Client: My target is a metallopeptidase family protein from Verrucomicrobiota. The site spans helices, a strand and an acidic loop, and my binder is a nanobody.

Target: MNFETLSRWADEEVKALVKILPHDVQAAAKRCVISFEPRPGMNPTDAELEGDELGLFEGTCLLDEPTPEEIPHIRLFVENLWEWVEQDEQDYRDEVGTTLLHELGHYLGWDEDEVSDRGLE

Starting nanobody: EVQLVESGGGLVQPGGSLTLSCAASGSHFIRHRMAWYRQAPGKKRELVAGINGRGKTEYMDSVKGRFTISRDNAKNSVYLQMNSLRAEDTAVYYCTARPLLVNPGNTSSYWGQGTLVTVSS

Backbone model:
Amino acid sequence: MNFETLSRWADEEVKALVKILPHDVQAAAKRCVISFEPRPGMNPTDAELEGDELGLFEGTCLLDEPTPEEIPHIRLFVENLWEWVEQDEQDYRDEVGTTLLHELGHYLGWDEDEVSDRGLE
Amino acid sequence: EVQLVESGGGLVQPGGSLTLSCAASGSHFIRHRMAWYRQAPGKKRELVAGINGRGKTEYMDSVKGRFTISRDNAKNSVYLQMNSLRAEDTAVYYCTARPLLVNPGNTSSYWGQGTLVTVSS
């Protein structure tokens, strides 16, 4: 499966998920740059990563009061996600959604129980 | 947060076998890469074996063919089968967990307290 197709599928899932988020969460998601990469390696700081990660939040979480110039970035590693679900399209789309919610939770300062309580699982 | 408890260390003769176990507690075990490190007295800590949530493994050269890492995601456990043990395998062995869903505050591995393996005549 090529990167272009995986990115298109991920973009479809991200857009669909964002539309159904609660109003405050949707506003937060729209502040984030959400990008798709095959695997870590695009940034110099990725050298700290092992390379098999599924997603990464970069930025200041909302609880730490970021400045307007601090743009939060959620990076989804779509070839890693594809391998993770053993190359099944529906499982891939589901896992993209799960990964986005977890990384968005990092931006929002939520713990795992808080994500579950808000029904964004 | 992940808590890790190792067990199975002990005294064994050269050529013998041991199985180390590591029980993990905390959320999202499957979304962590698990590994065993060891540290002999006066030496630097070294990676022995690693395994990701999909079961892909890696080994240091000196243990290939003798050690096998495995994981049981249903039991939140990881194992190190050590065969054909040698005196140079004597060390404290540590279980580690590294998250695959990362942010600036959560890129470091979690470590257990360690279990001692002594290989002597």

Consultant: All the structures and binding effects we discuss are computed, not measured in a laboratory. Numbering runs sequentially along each chain, without an antibody scheme. Each step modifies the template, meaning the best design so far.

Client: What does changing the binder's Arg31 to Tyr, in CDR1, do?

Consultant: It is predicted to improve binding greatly. Arginine makes a salt bridge with target Glu95. Tyrosine hydrogen-bonds to that glutamate and also lies against target Leu54, Trp84 and Thr98, so its ring probably gains by covering nonpolar surface while keeping a polar partner. Binder Ser27 also picks up contact with target Glu112. Tyr31 enters the template.

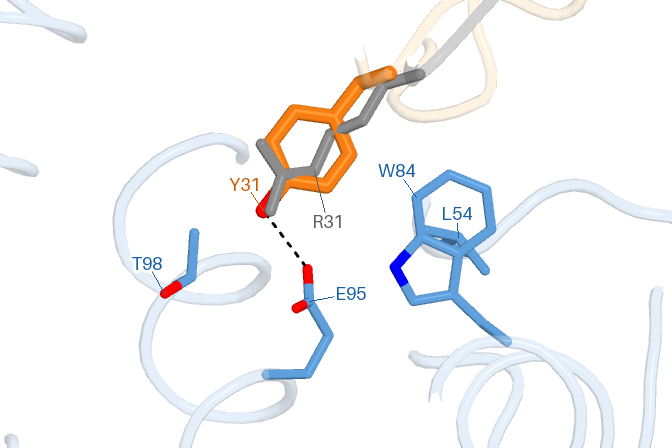
Arg31 to Tyr, with the old side chain gray, the new one orange, and target Leu54, Trp84, Glu95 and Thr98 blue. In every panel, a dashed line is a polar contact in that particular model; a bond that most other predictions lack is treated as absent in the text.

Client: And next door, His32 to Tyr?

Consultant: Predicted binding is essentially unchanged. Neither side chain holds a steady contact with the target. Elsewhere, binder Ile30 gains contact with target Trp84, while binder Thr107 loses target Leu49. The template keeps histidine.

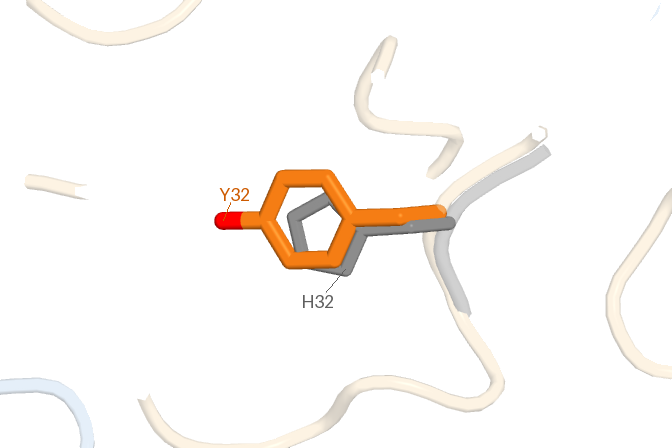
His32 to Tyr, with no target residue near enough to draw.

Client: What about Asn52 to Phe in CDR2, together with Asn103 to Asp in CDR3?

Consultant: The pair is expected to hurt badly and is dropped. In the template, Asn52 rests on target Trp84, and Asn103 touches target Phe57 and hydrogen-bonds to target His106. The variant cannot be placed reliably. Extra bulk or negative charge at an acidic site could be responsible, but their effects cannot be separated.

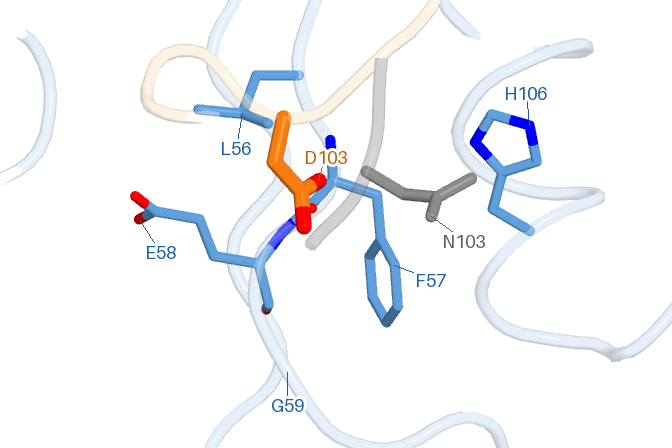
Asn103 to Asp, overlaid on the template's pose, with target Leu56, Phe57, Glu58, Gly59 and His106.

Client: Back in CDR1, how does Ile30 to Phe fare?

Consultant: This variant is predicted to bind more tightly and becomes the template. Isoleucine only grazes target Trp84, whereas phenylalanine settles against it, plausibly because a longer, flatter side chain meets the indole better. Binder Arg54 gains contact with target Val85, though binder Leu100 loses a backbone hydrogen bond to target Gly55.

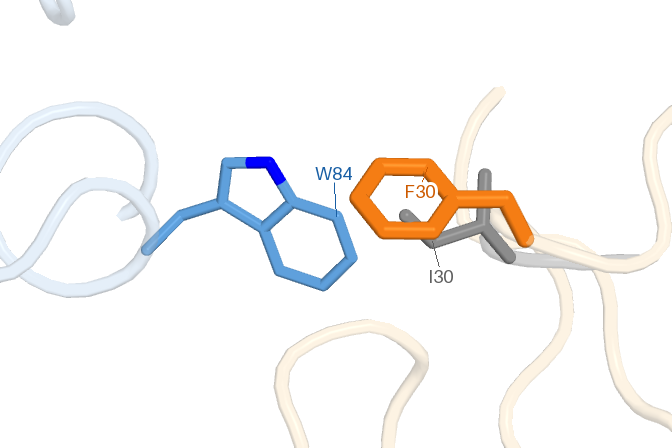
Ile30 to Phe, beside target Trp84.

Client: And Leu100 to Asn, in CDR3?

Consultant: Predicted binding is sharply reduced, so leucine stays. It nestles among target Asp52, Leu54 and Trp84, and its backbone hydrogen-bonds to that of Leu54. The variant has no dependable pose, but a polar amide seems a poor replacement between two hydrophobic side chains.

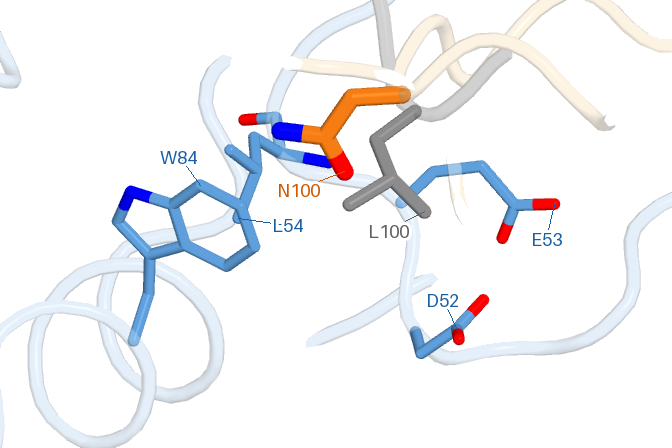
Leu100 to Asn, overlaid on the template's pose, with target Asp52, Glu53, Leu54 and Trp84.

Client: What happens with Arg98 to Trp, in the same loop?

Consultant: It is far inferior by the score and is set aside. Arginine lies against target Glu50 and forms salt bridges with target Asp52 and Glu53. With tryptophan, no convincing complex emerges, probably because a neutral ring cannot balance that cluster of negative charge.

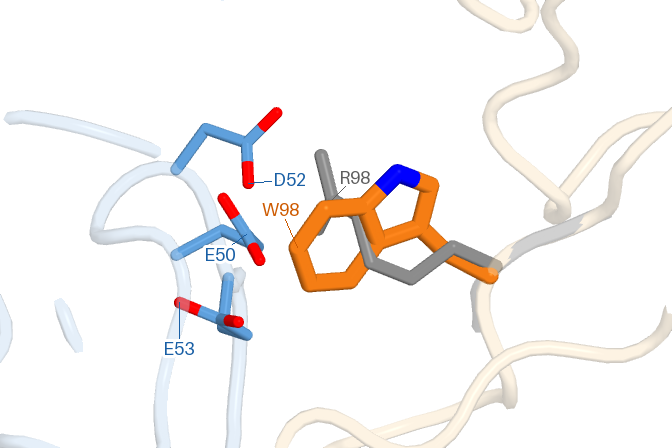
Arg98 to Trp, overlaid on the template's pose, with target Glu50, Asp52 and Glu53.

Client: How about Arg33 to Ile, in CDR1?

Consultant: It is predicted to impair binding severely, so arginine remains. Arg33 only brushes target Asp52, yet the variant's placement becomes uncertain. The contacts do not explain this; longer-range attraction or support for the binder's loops might be involved.

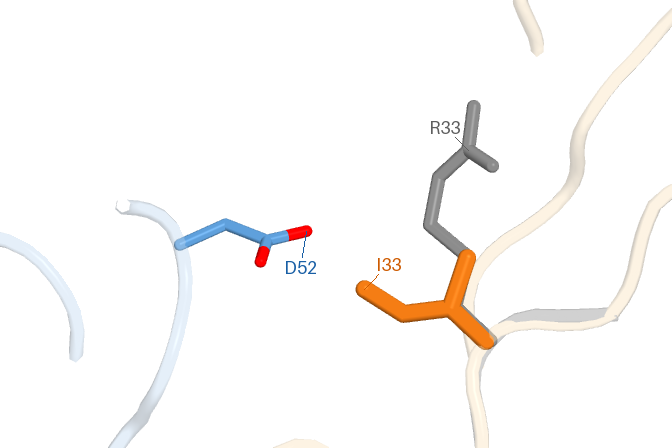
Arg33 to Ile, overlaid on the template's pose, with target Asp52.

Client: And Ser27 to Thr, also in CDR1?

Consultant: The two are about level by the score, and the template stands. Both touch target Glu112. Threonine lacks serine's hydrogen bond to target Asp113, suggesting that this bond contributes little.

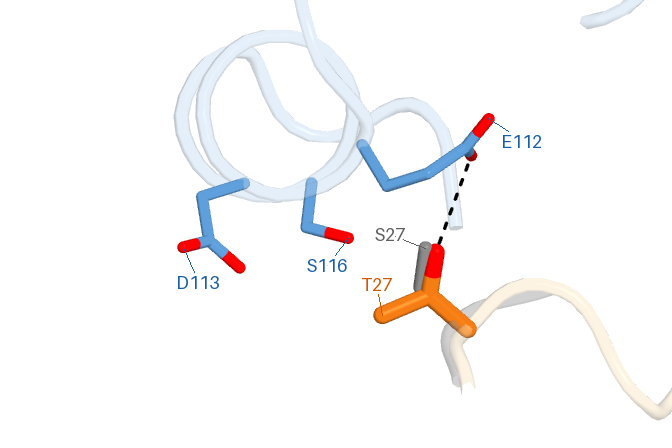
Ser27 to Thr, near target Glu112, Asp113 and Ser116.

Client: What does Pro104 to Ala do in CDR3?

Consultant: It is expected to help, and is carried forward. Proline leans on target Phe57 but has no backbone NH to donate. Alanine makes a backbone hydrogen bond with Phe57 and touches target Glu58, which likely extends the loop's pairing with the target strand. This comes despite binder Arg54 losing target Val85 and binder Asn103 losing target Phe57.

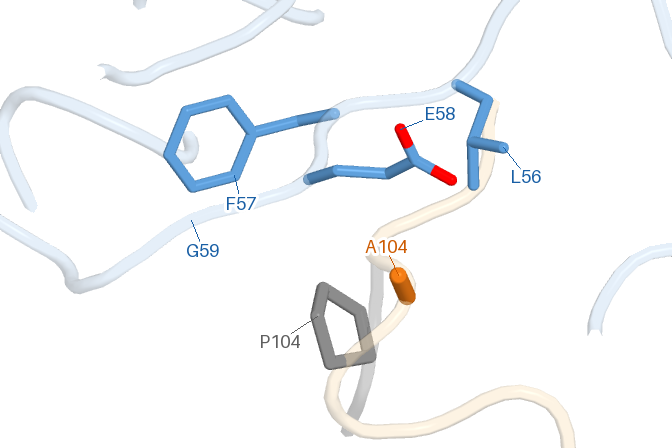
Pro104 to Ala, alongside target Leu56, Phe57, Glu58 and Gly59.

Client: And Gly53 to Asp, in CDR2?

Consultant: The variant is predicted to bind much more weakly and is discarded. Glycine sits at the very edge of target Trp84. With aspartate there is no trustworthy pose; perhaps a side chain does not fit, or the turn needs glycine's flexibility.

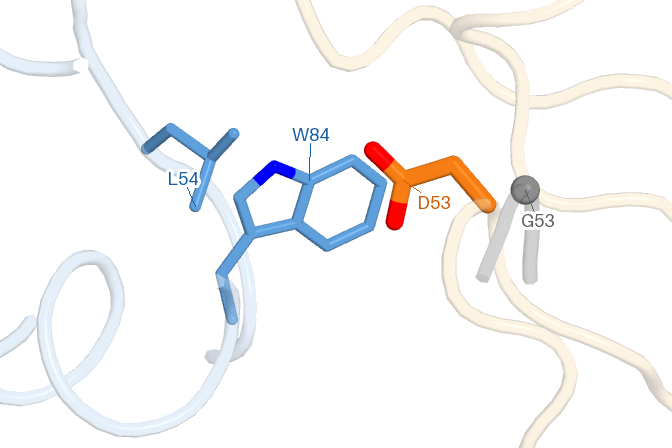
Gly53 to Asp, overlaid on the template's pose, with target Leu54 and Trp84.

Client: What if Ser27 to Tyr is combined with Gly53 to Trp?

Consultant: Predicted binding is greatly reduced, and neither is kept. Serine contacts target Glu112 and glycine skims target Trp84, but their replacements cannot be located with confidence. Losing glycine is a plausible cause given the previous step, although Tyr27 may contribute.

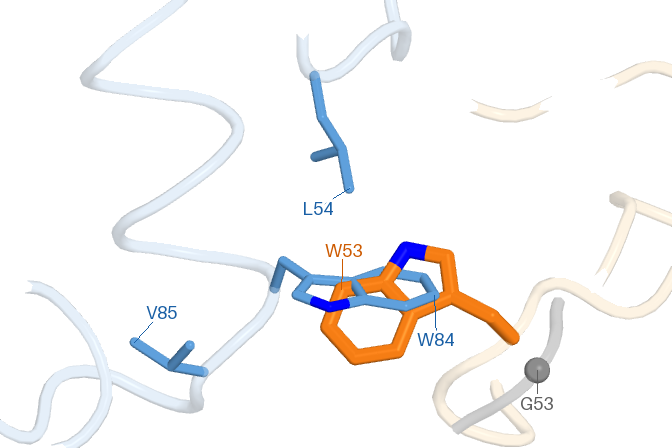
Gly53 to Trp, overlaid on the template's pose, with target Leu54, Trp84 and Val85.

Client: How does Arg98 to Thr compare with the template?

Consultant: It is far inferior by the score, so arginine stays. No reliable complex is modelled. Small threonine and large tryptophan both remove the charge that pairs with target Asp52 and Glu53, suggesting that arginine's charge and reach are what matter.

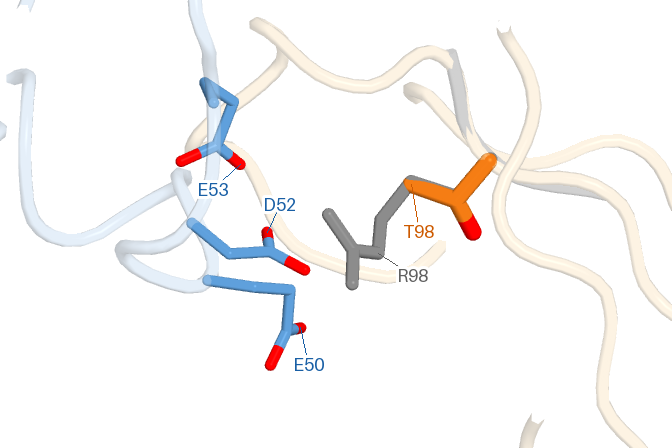
Arg98 to Thr, overlaid on the template's pose, with target Glu50, Asp52 and Glu53.

Client: And Phe30 to Met?

Consultant: Predicted binding is about the same, and phenylalanine remains. Methionine also rests against target Trp84, so a nonpolar side chain with enough reach may suffice without a ring. Meanwhile, binder Arg54 gains a salt bridge to target Glu86, and binder Asn52 loses target Trp84.

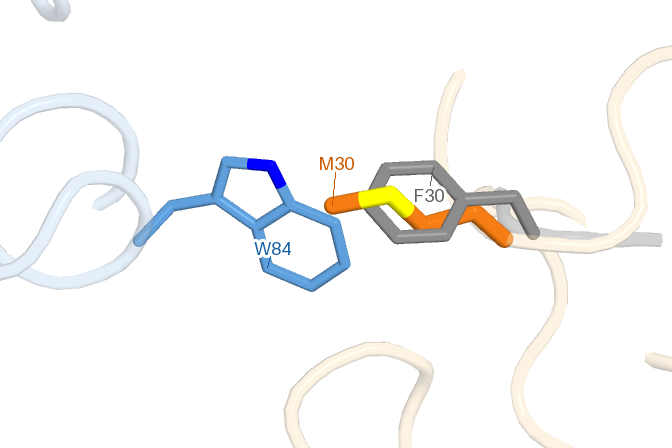
Phe30 to Met, beside target Trp84.

Client: What about Asn52 to Phe with Val102 to Tyr, in CDR2 and CDR3?

Consultant: Together they are expected to hurt greatly and are not adopted. Binder Asn52 touches target Trp84. Val102 fits against target Glu53 and Leu56, while its backbone hydrogen-bonds to target Gly55, Phe57 and Glu103. The variant's pose is unresolved. Tyrosine might crowd the strand pairing, but Phe52 occurs in both unfavorable pairs, so neither substitution can be singled out.

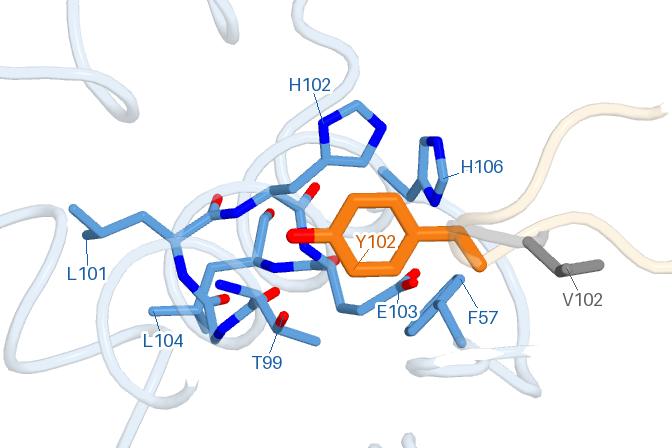
Val102 to Tyr, overlaid on the template's pose, with target residues including Phe57, Thr99, His102, Glu103 and His106.

Client: And the binder's Leu100 to Trp?

Consultant: It is predicted to impair binding severely, leaving the template as it is. Leucine fits among target Asp52, Leu54 and Trp84, here with backbone bonds to target Leu54 and Gly55. Tryptophan yields no credible placement. Taken with asparagine, this suggests that both size and nonpolar character count.

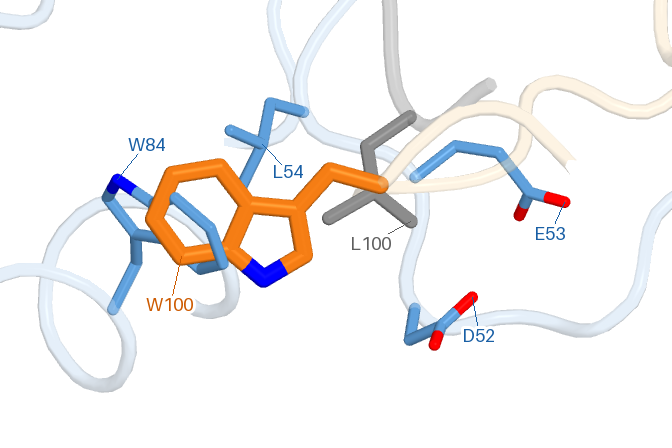
Leu100 to Trp, overlaid on the template's pose, with target Asp52, Glu53, Leu54 and Trp84.

Client: What does Ser27 to Arg do?

Consultant: Predicted binding is effectively unchanged, so serine stays. Arginine keeps the contact with target Glu112 and adds a salt bridge to target Asp113. The cost of desolvating and ordering a long side chain may cancel that gain.

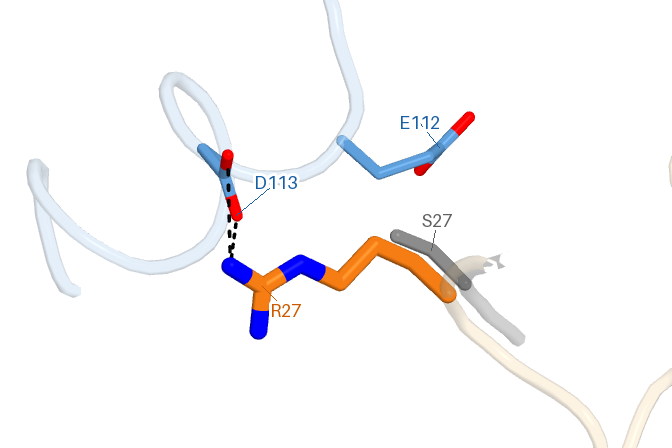
Ser27 to Arg, near target Glu112 and Asp113.

Client: And His28 to Asp with His32 to Tyr, both in CDR1?

Consultant: The pair is superior by the score and joins the template. Binder His28 touches target His102, Glu112 and Val115, hydrogen-bonding to Glu112. Asp28 hydrogen-bonds to His102 instead and loses Val115, while sitting close to Glu112, a potentially repulsive neighbor. Binder Tyr32 now hydrogen-bonds to that glutamate, where His32 has no stable contact. Tyr32 alone makes little difference on an earlier template, so the two may cooperate, but no variant isolates Asp28.

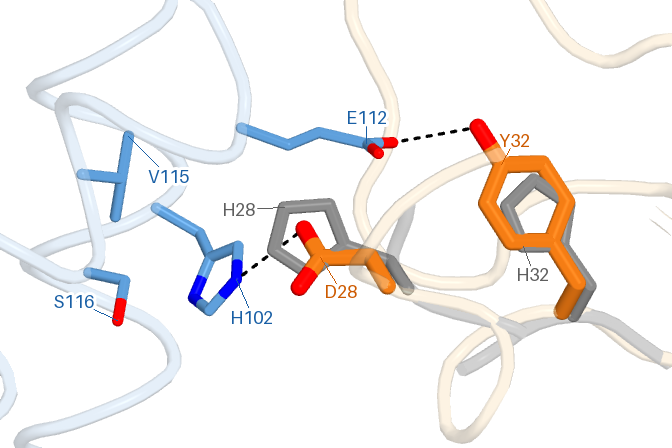
His28 to Asp and His32 to Tyr, with target His102, Glu112, Val115 and Ser116.

Client: Which design comes out best overall?

Consultant: This latest template, carrying Asp28, Phe30, Tyr31, Tyr32 and Ala104. It is predicted to bind far more tightly than the start, with a confidently modelled interface.

Final nanobody: EVQLVESGGGLVQPGGSLTLSCAASGSDFFYYRMAWYRQAPGKKRELVAGINGRGKTEYMDSVKGRFTISRDNAKNSVYLQMNSLRAEDTAVYYCTARPLLVNAGNTSSYWGQGTLVTVSS

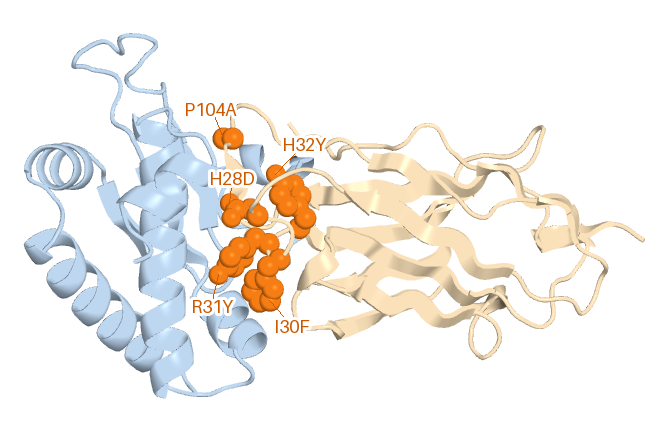
The final complex, with the target pale blue, the binder pale orange, and side chains that differ from the start as orange spheres.

Client: So what does this target want from a binder?

Consultant: The predictions favor a CDR3 that pairs its backbone with target residues Leu54 to Phe57, using a medium-sized hydrophobic Leu100, Val102 and a backbone donor such as Ala104. They also favor positive Arg98 facing the acidic loop. Around target Trp84, they prefer binder Tyr31, which combines a ring with a hydrogen bond, and Phe or Met at position 30. Binder Asp28 and Tyr32 together supply polar partners for target His102 and Glu112, while binder position 27 accepts Ser, Thr or Arg alike.

They argue against replacing the binder's Arg33, Gly53 or Arg98, making position 100 polar or bulky, and combining Phe52 with either Asp103 or Tyr102.